Questions on an antibody Fv for a ubiquitin-like protein

The target, a ubiquitin-like domain-containing protein from Helotiales (possibly just one domain of it): MSDNGSPDRSSPPVKDKPETLSIKVKDQNNQEMTFKIKYTTKLEKVMAAYCKAQEIDIGTRRFLFEGHRIQKDDTPQSLEMEDDDMIDVFVEQQGGTQ

The starting Fv: VH: QVQLVQSGAEVKKPGSSVKVSCKASGGTFSDDALSWVRQAPGQGLEWMGWILVDDGIANYAQKFQGRVIITADESSNTAYMELNSLKSEDTAVYYCAKTSLKGPGKEEDENIGAADIWGQGTMVTVSS VL: DIVLTQTPLSLPVSLGDQASISCRSSQSLLSLNGNTNLHWYLQKPGQSPKLLIYKVSNRFSGVPDRFSGSGSGTDFTLKISRVEAEDLGVYFCSQDNFLLPTTFGAGTKLELK

Here is the predicted structure of the unmutated complex.
């Protein structure tokens, strides 16, 4: 009854479904990094891990899923992400000294 | 001052799984990545993947995706590497290694980005 | 994947000699932020690898100043100004960038003549 045709995006605690997924982060040079995370993991953690690896300040980059900027509390579950979904990374256009 | 202590040697049959532990002592994994690297007898080093222990976020080498699971238990300062569907070519010494990373709000210019502390290694032998 | 080619694969020396080990990358290791994530490790017989030099030329804590690293782009060199007995073993170069798969050179065995 609880698995009665419901979309996968709405059933994270079901024991028949994987608890984790692979998320890819791709930069403007088509270089990809793959992260294995839980559906409940805040994507801010993925963005922070990426920036640590790149030795950059997270504020200098913006992260998009399907063209939309990822927000602080977004998770794979809240964005209805699936295995092998892609996050795109772009340089944040900051003005000069302000 | 941090030391990484790994679980003991194992002998496994083909098709089985192995789970190697790596425990930090004298400190914590805070803000660090923990990598798993293996070395077959007489061979070089092969990277398998890493985990950010605080966050539980893992990344795997393409060769091992689907066969390796890297996890961490922050409360016990222990990370784990499980390798499934073992074959004879998986016979190797398995190392865990800590990579010091620059985090937000840390000292500004120093990011080692390399594996600066290594465990003692765990020999896994896969034989019939 | 980035291939790292080390030469020589074996380097016989006498104690007190100067030693030089080359690592060549299949593509430039210069990142967009100006860093070059090329590192050197020493593995002594029966031991785990140990970090010597990170980001081309930075000596890791506790590494004697007889070790020096240099290079840029695709060509890198590790030098030991006066080889001591504790320096014997296998030297690996690596590129340890989180974004790209980590790769290692095949190793250079520094051994007594």
């Amino acid at each position: 009854m609880s698995d009665n045709g419901s979309p996968d995006r709405s059933s994270p605690p079901v024991k028949d479904k994987p608890e984790t997924l692979s998320i890819k982060v791709k930069d403007q040079n088509n270089q990809e990094m793959t992260f294995k995370i839980k559906y409940t993991t805040k994507l801010e953690k993925v963005m922070a891990a990426y920036c640590k690896a790149q030795e950059i300040d997270i504020g200098t980059r913006r992260f998009l899923f399907e063209g939309h900027r990822i927000q602080k509390d977004d998770t794979p579950q809240s964005l209805e992400m699936e295995d092998d979904d892609m996050i795109d990374v772009f340089v944040e256009q900051q003005g000069g000294t302000q | 001052q941090v030391q990484l202590v790994q679980s003991g040697a194992e002998v496994k049959k083909p098709g089985s799984s192995v789970k190697v532990s790596c425990k930090a002592s004298g400190g914590t994994f805070s803000d660090d990545a923990l990598s798993w690297v293996r070395q077959a007898p007489g061979q070089g080093l092969e990277w398998m993947g890493w985990i950010l222990v605080d966050d539980g976020i893992a990344n795997y080498a393409q060769k091992f995706q689907g066969r390796v699971i890297i996890t961490a238990d922050e409360s016990s300062n222990t990370a784990y590497m499980e390798l499934n569907s073992l074959k004879s070519e998986d016979t190797a010494v398995y190392y865990c290694a800590k990579t010091s990373l620059k985090g937000p709000g840390k000292e500004e210019d120093e990011n080692i980005g390399a594996a600066d502390i290594w465990g003692q290694g765990t020999m896994v032998t896969v034989s019939s | 994947d980035i291939v790292l080619t080390q030469t020589p694969l074996s380097l016989p020396v006498s104690l007190g000699d100067q030693a030089s080990i080359s690592c060549r990358s299949s593509q430039s290791l210069l990142s967009l932020n100006g860093n070059t994530n090329l590192h050197w490790y020493l593995q002594k017989p029966g031991q785990s690898p140990k970090l010597l030099i990170y980001k081309v030329s930075n000596r890791f804590s506790g590494v004697p100043d007889r070790f020096s690293g240099s290079g840029s782009g695709t060509d890198f060199t590790l030098k030991i100004s006066r080889v001591e007995a504790e320096d014997l073993g296998v030297y690996f170069c690596s590129q340890d960038n989180f974004l790209l798969p980590t790769t290692f050179g095949a190793g250079t065995k520094l051994e007594l003549k």

The site spans a strand around M33 to I37, a helix from K45 to Q54, and the loop carrying E55. Binder residues take the prefix H: or L: for the heavy or light chain, numbered sequentially along each; unprefixed residues are the target's. Every structure and outcome here comes from computation, with nothing measured at the bench. Each round modifies the incumbent, the best design so far.

Problem 1. H:A58 bonds backbone to backbone with K36, L:N35 hydrogen-bonds to E55, and L:N97 grazes A53 and Q54. Does predicted binding survive H:A58P + L:N35L + L:N97Y intact?

Solution. No, it weakens, and no reliable pose emerges. Proline lacks a backbone NH and leucine's side chain cannot hydrogen-bond, so either could cost a polar contact, though no substitution is isolated.

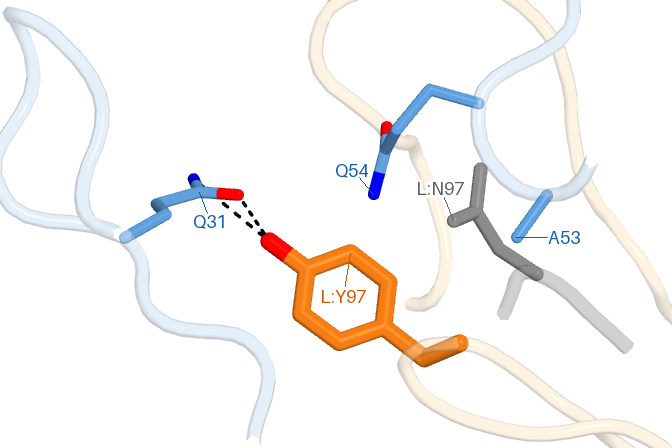
L:N97Y near Q31, A53 and Q54, with the old side chain gray, the new one orange and target residues blue. Dashes in these pictures mark polar contacts in a single prediction; some don't hold up in repeat predictions, and the text doesn't count them.

Problem 2. H:W50 rests on M33 and F35, and L:F98 on M33 and A53. Is H:W50V + L:F98R a predicted improvement or regression?

Solution. A regression, with the placement uncertain. Shrinking one aromatic and charging the other probably leaves this greasy patch poorly covered.

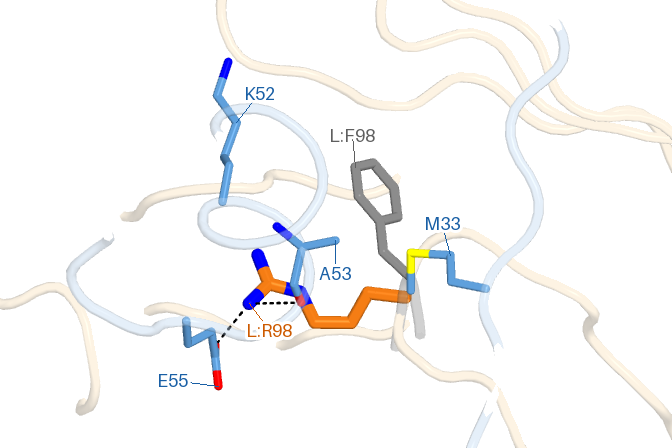
L:F98R with M33, K52, A53 and E55.

Problem 3. L:K55 forms a salt bridge with E55. What is the likely effect of L:K55V?

Solution. Likely a loss in binding, and the model settles on no firm pose. Valine is short and uncharged, which suggests that the salt bridge matters.

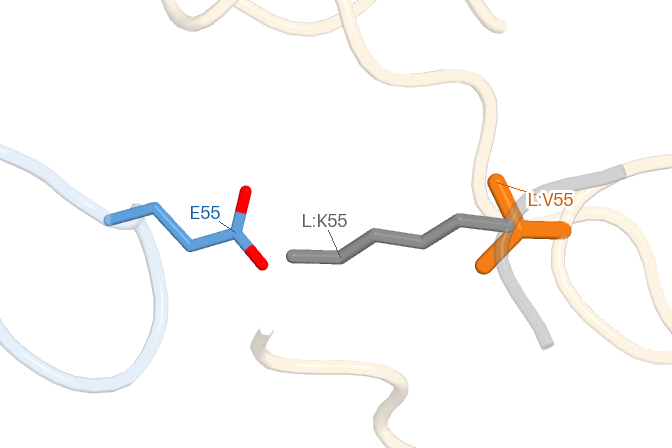
L:K55V beside E55.

Problem 4. H:A58 pairs with the K36 backbone, and L:F98 lies against M33 and A53. Is predicted binding lost with H:A58L + L:F98I?

Solution. No, it is gained, and this becomes the incumbent. H:L58 keeps the backbone bond, while L:I98 touches only A53, and H:N59 loses its bond to the T34 backbone. These contacts do not explain the gain.

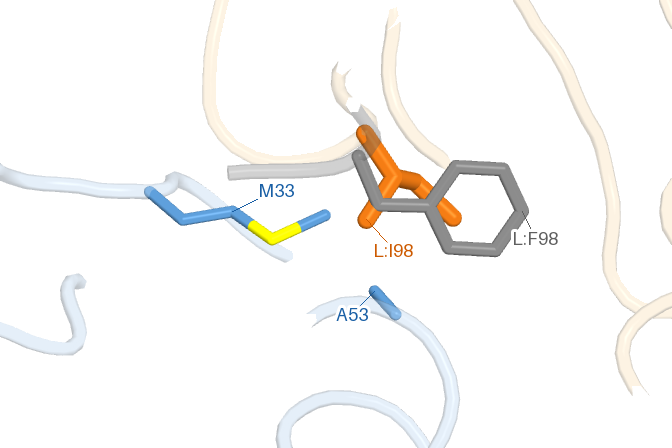
L:F98I with M33 and A53.

Problem 5. L:L32 leans on N29, L:K55 pairs with E55, and L:L99 covers M33. Is L:L32F + L:K55R + L:L99K bad news for predicted binding?

Solution. Yes, very bad news, with no trustworthy pose. Arginine keeps the charge, so the trouble may be its shape, the bulkier phenylalanine, or a lysine beside nonpolar M33.

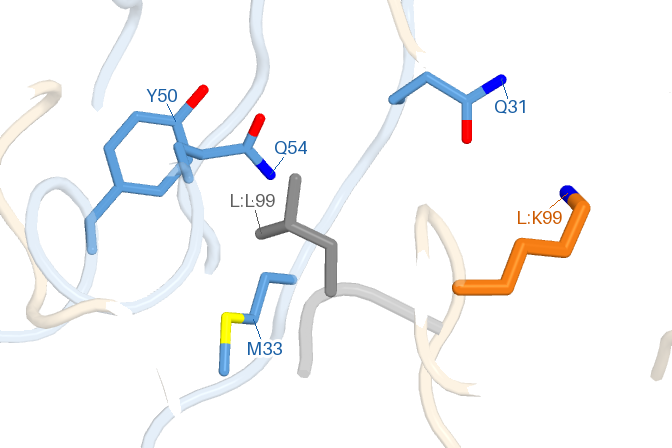
L:L99K laid onto the earlier design's pose, with Q31, M33, Y50 and Q54.

Problem 6. H:G113 has no steady contact, and L:L99 sits against M33. Does modelled binding survive H:G113N + L:L99G?

Solution. Yes, and it improves, so both are kept. L:G99 bonds backbone to backbone with T34, and H:N113 brushes E55. Losing the side chain may let the light chain's CDR3 approach the strand, though the credit could be shared.

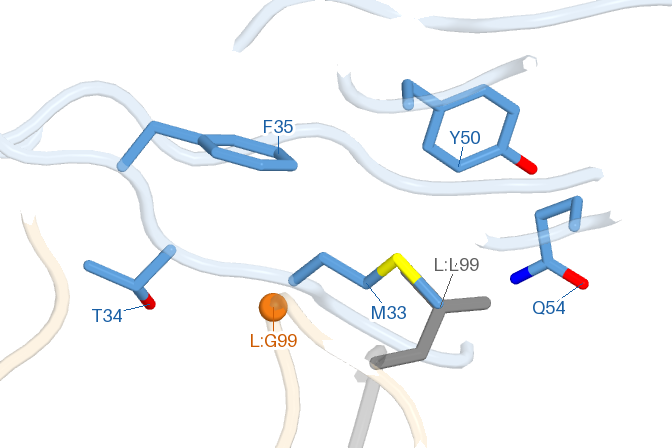
L:L99G with M33, T34, F35, Y50 and Q54.

Problem 7. H:L52 touches A49 on the helix. Is H:L52R a predicted improvement or regression?

Solution. A large regression, without a dependable pose. A long cation probably fits badly against a small nonpolar residue flanked by K45 and K52.

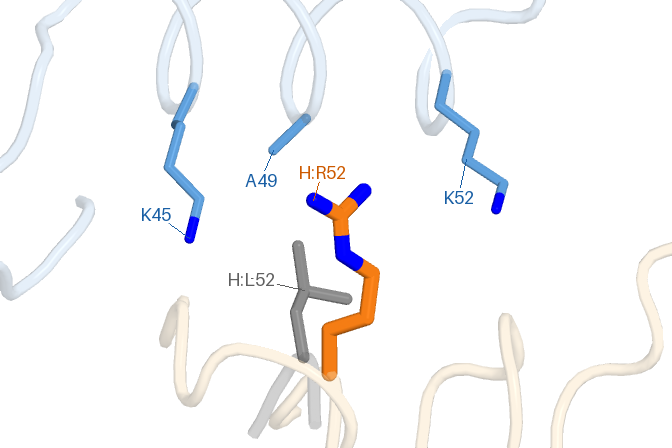
H:L52R with K45, A49 and K52.

Problem 8. L:N33 bonds to the Q54 backbone, L:I98 contacts A53, and L:G99 pairs with T34. What is the likely effect of L:N33L + L:I98L + L:G99K?

Solution. Likely a large loss in binding. L:L33 lies on E55 and I56, L:L98 makes a backbone bond to Q54, L:K99 meets Q31, and L:N35 and L:N37 gain contacts with E55. These apparently cannot replace the original bonds to the T34 and Q54 backbones.

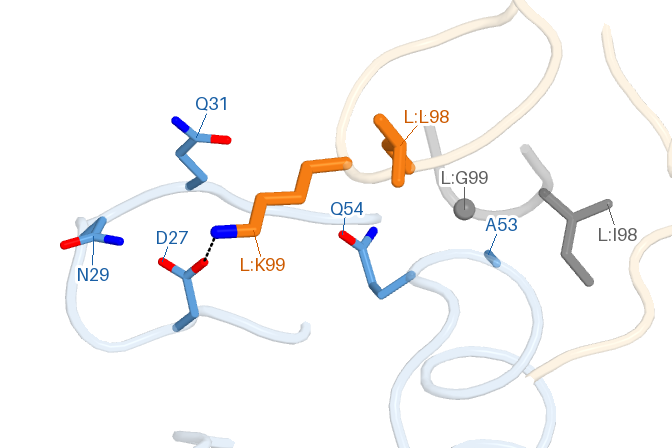
L:I98L and L:G99K with D27, N29, Q31, A53 and Q54, the old binder laid onto the new pose.

Problem 9. L:N35 hydrogen-bonds to E55. Is predicted binding lost with L:N35K?

Solution. No, it is gained, giving a new incumbent. The lysine lies along E55, where its positive charge plausibly complements the acid.

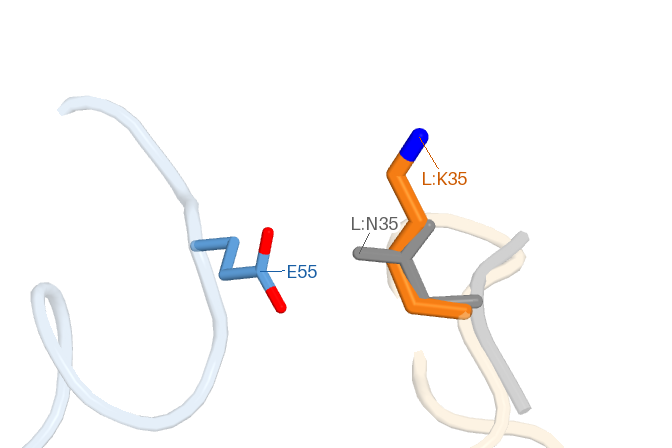
L:N35K beside E55.

Problem 10. H:N111 only skims E55. Is H:N111L bad news for computed binding?

Solution. Yes, very bad news. Leucine presses against E55, perhaps shielding the carboxylate from water without offering it a hydrogen bond.

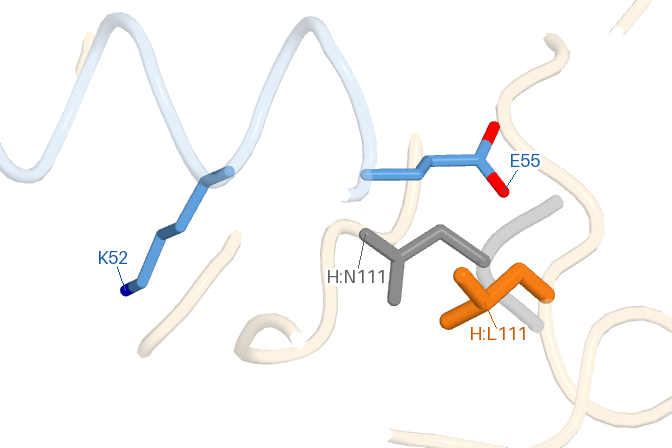
H:N111L with K52 and E55.

Problem 11. L:N97 lightly touches M33, A53 and Q54, and L:G99 pairs with T34. Does predicted binding survive L:N97Y + L:G99L intact?

Solution. No, it weakens sharply. L:L99 rests on M33 and A53 without the T34 bond, and L:Y97 just reaches Q54. The lost backbone pairing is a likely cause, but the tyrosine may contribute.

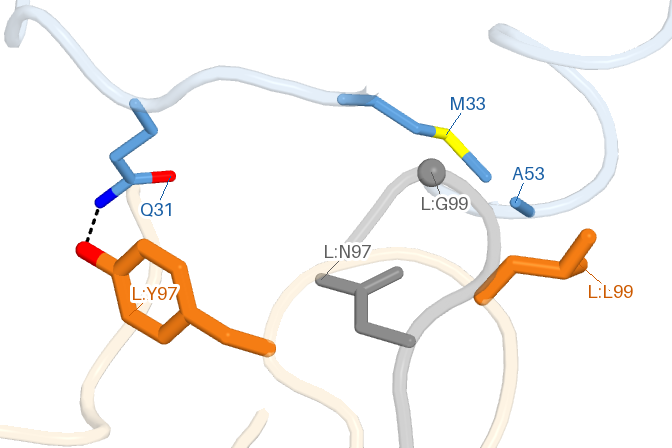
L:G99L and L:N97Y with Q31, M33 and A53, the old binder laid onto the new pose.

Problem 12. H:E107 has no lasting contact, L:L32 lies on D27 and N29, and L:N37 grazes E55. Is H:E107P + L:L32S + L:N37Y a predicted improvement or regression?

Solution. An improvement, and all three are carried forward. L:S32 hydrogen-bonds to D27, N29 and Q31, and L:Y37 to E55 and the A53 backbone. L:L30 and L:S31 add bonds to Q31 and Q54, respectively, while H:P107 stays clear of the target. This polar network seems to outweigh acidic H:E108 now lying near E55.

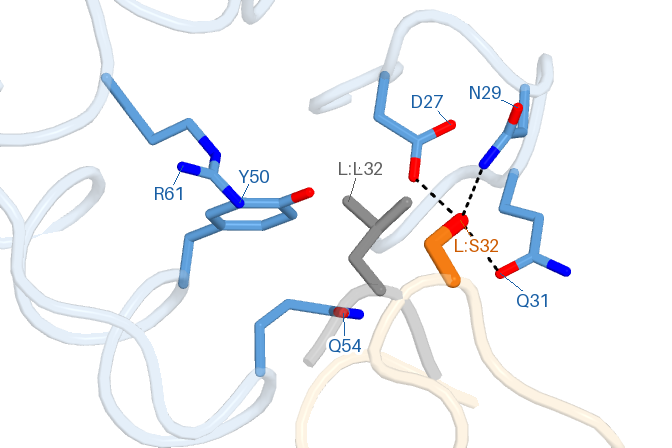
L:L32S with D27, N29, Q31, Y50, Q54 and R61.

Problem 13. H:I57 nestles against F35, I37 and K45, L:Y37 bonds to A53 and E55, and L:G99 pairs with T34. What is the likely effect of H:I57M + L:Y37K + L:G99F?

Solution. Likely a large loss in binding. H:M57 adds V46, and L:K37 keeps the A53 bond while H:N113 picks up E55. L:F99 spreads over the strand and helix, pairing with the M33 backbone instead of T34. Meanwhile H:L52 leaves A49, H:D55 no longer rests on K45, and L:L30 loses its Q31 bond, suggesting that the added bulk unseats the Fv.

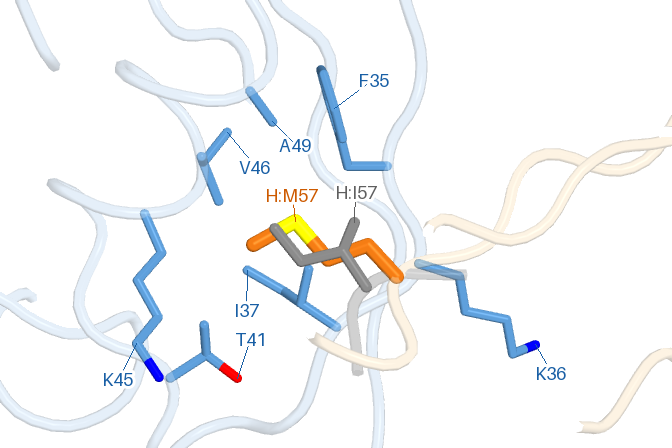
H:I57M with F35, K36, I37, T41, K45, V46 and A49.

Problem 14. H:L101 rests on K52. Is predicted binding lost with H:L101M?

Solution. No, it is about preserved, and the incumbent stays. Methionine makes the same contact, so either flexible nonpolar side chain seems to suit the lysine's hydrocarbon stem.

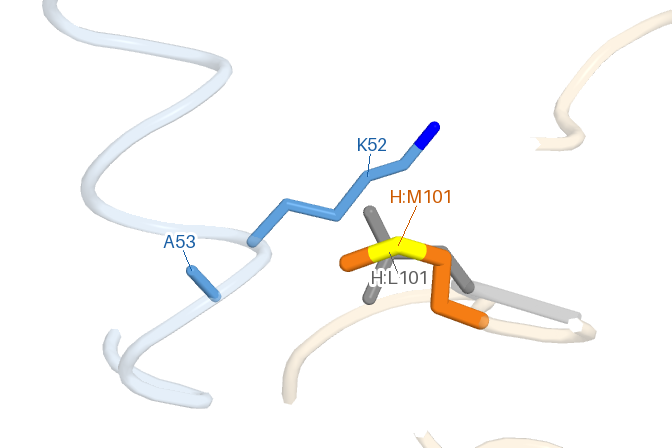
H:L101M with K52 and A53.

Problem 15. H:L101 contacts K52, and L:S32 bonds to D27, N29 and Q31. Is H:L101Y + L:S32A bad news for modelled binding?

Solution. Yes, it is. H:Y101 still meets K52, but L:A32 only brushes D27 and N29. The neighboring bonds from L:L30 and L:S31 vanish, as does the contact of H:L52 with A49. The missing serine hydroxyl is the likelier cause, although it is not tested alone.

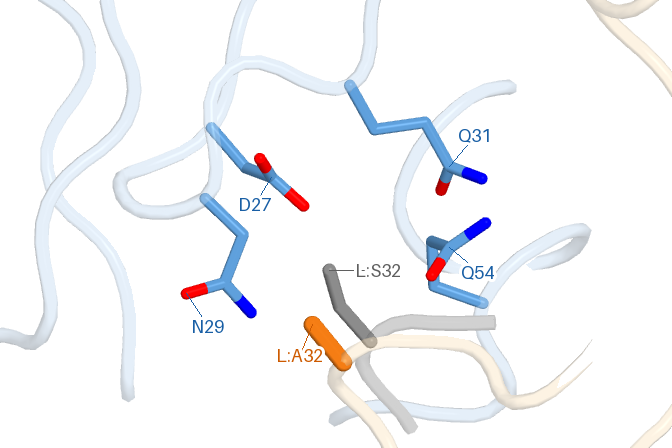
L:S32A with D27, N29, Q31 and Q54.

Problem 16. H:V53 has no steady contact, H:D55 lies against K45, and L:S31 bonds to Q54. Does predicted binding survive H:V53P + H:D55S + L:S31Q?

Solution. Yes, and it improves, making this the incumbent. H:S55 stays on K45 and H:I57 gains V46, but H:L52 leaves A49 and L:Q31 only grazes Q31 and Q54. H:P53, still off the target, might stiffen its loop; the contacts offer no clear explanation.

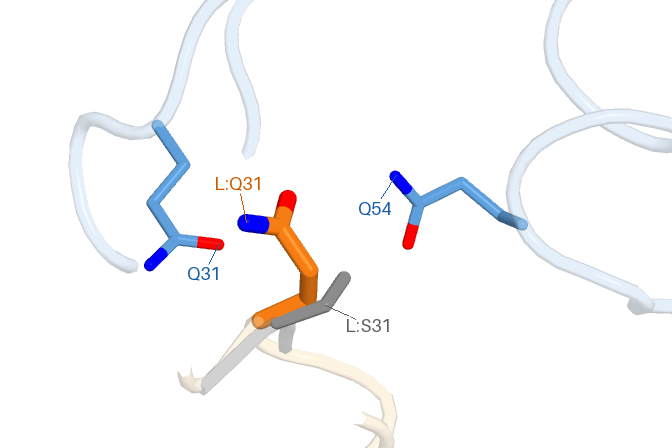
L:S31Q with target Q31 and Q54.

Problem 17. H:G103 skims K52, while H:K106 and H:D109 have no regular contact. Is H:G103K + H:K106R + H:D109Q a predicted improvement or regression?

Solution. Neither; it performs about on par, and the incumbent stays. None of the new residues holds the target. H:P104 leaves I56 and D57 while H:E108 moves away from E55, so lost packing and relieved repulsion may cancel.

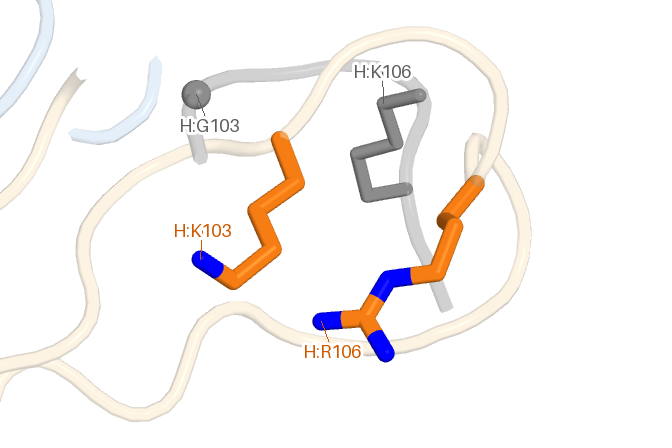
H:G103K and H:K106R, the old binder laid onto the new pose, with no target residue near enough to draw.

The best design comes from round 16 and carries the substitutions of rounds 4, 6, 9, 12 and 16. It has a confidently modelled interface and is predicted to bind far better than the start.

Its sequence: VH: QVQLVQSGAEVKKPGSSVKVSCKASGGTFSDDALSWVRQAPGQGLEWMGWILPDSGILNYAQKFQGRVIITADESSNTAYMELNSLKSEDTAVYYCAKTSLKGPGKPEDENINAADIWGQGTMVTVSS VL: DIVLTQTPLSLPVSLGDQASISCRSSQSLLQSNGKTYLHWYLQKPGQSPKLLIYKVSNRFSGVPDRFSGSGSGTDFTLKISRVEAEDLGVYFCSQDNIGLPTTFGAGTKLELK

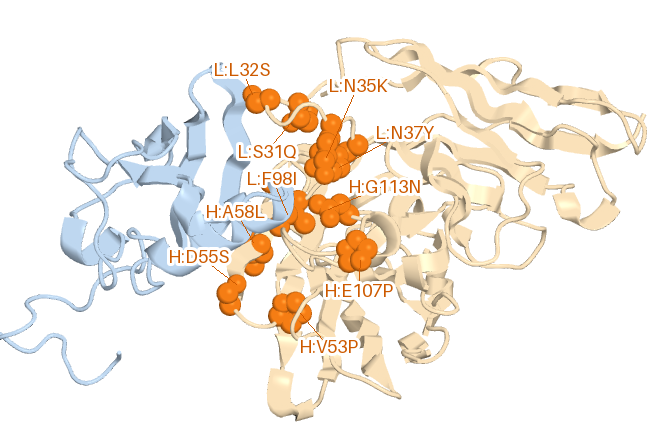
The final complex, with the target pale blue, the binder pale orange and side chains that differ from the start as orange spheres.

What does this target want? Along the strand, the predictions favor backbone pairing, H:L58 with K36 and L:G99 with T34, supported by a bond from H:N59 to T34. Every variant that replaces L:G99 with something larger fares far worse, though always alongside other substitutions. Nonpolar side chains cover the greasy surface: H:W50 and H:I57 on F35, L:L100 on M33, L:I98 on A53, and leucine or methionine at H:101 on the stem of K52.

At the polar edges, the predictions favor a small hydrogen-bonding residue, L:S32, among D27, N29 and Q31, and L:N33 against the Q54 backbone. Around E55 they favor cations and donors: L:K35 and L:K55 both form salt bridges in the final model, and L:Y37 adds a hydrogen bond. The clearest things to avoid, each tested alone, are valine at L:55, leucine at H:111 beside E55, and arginine at H:52 facing the lysine-bearing helix.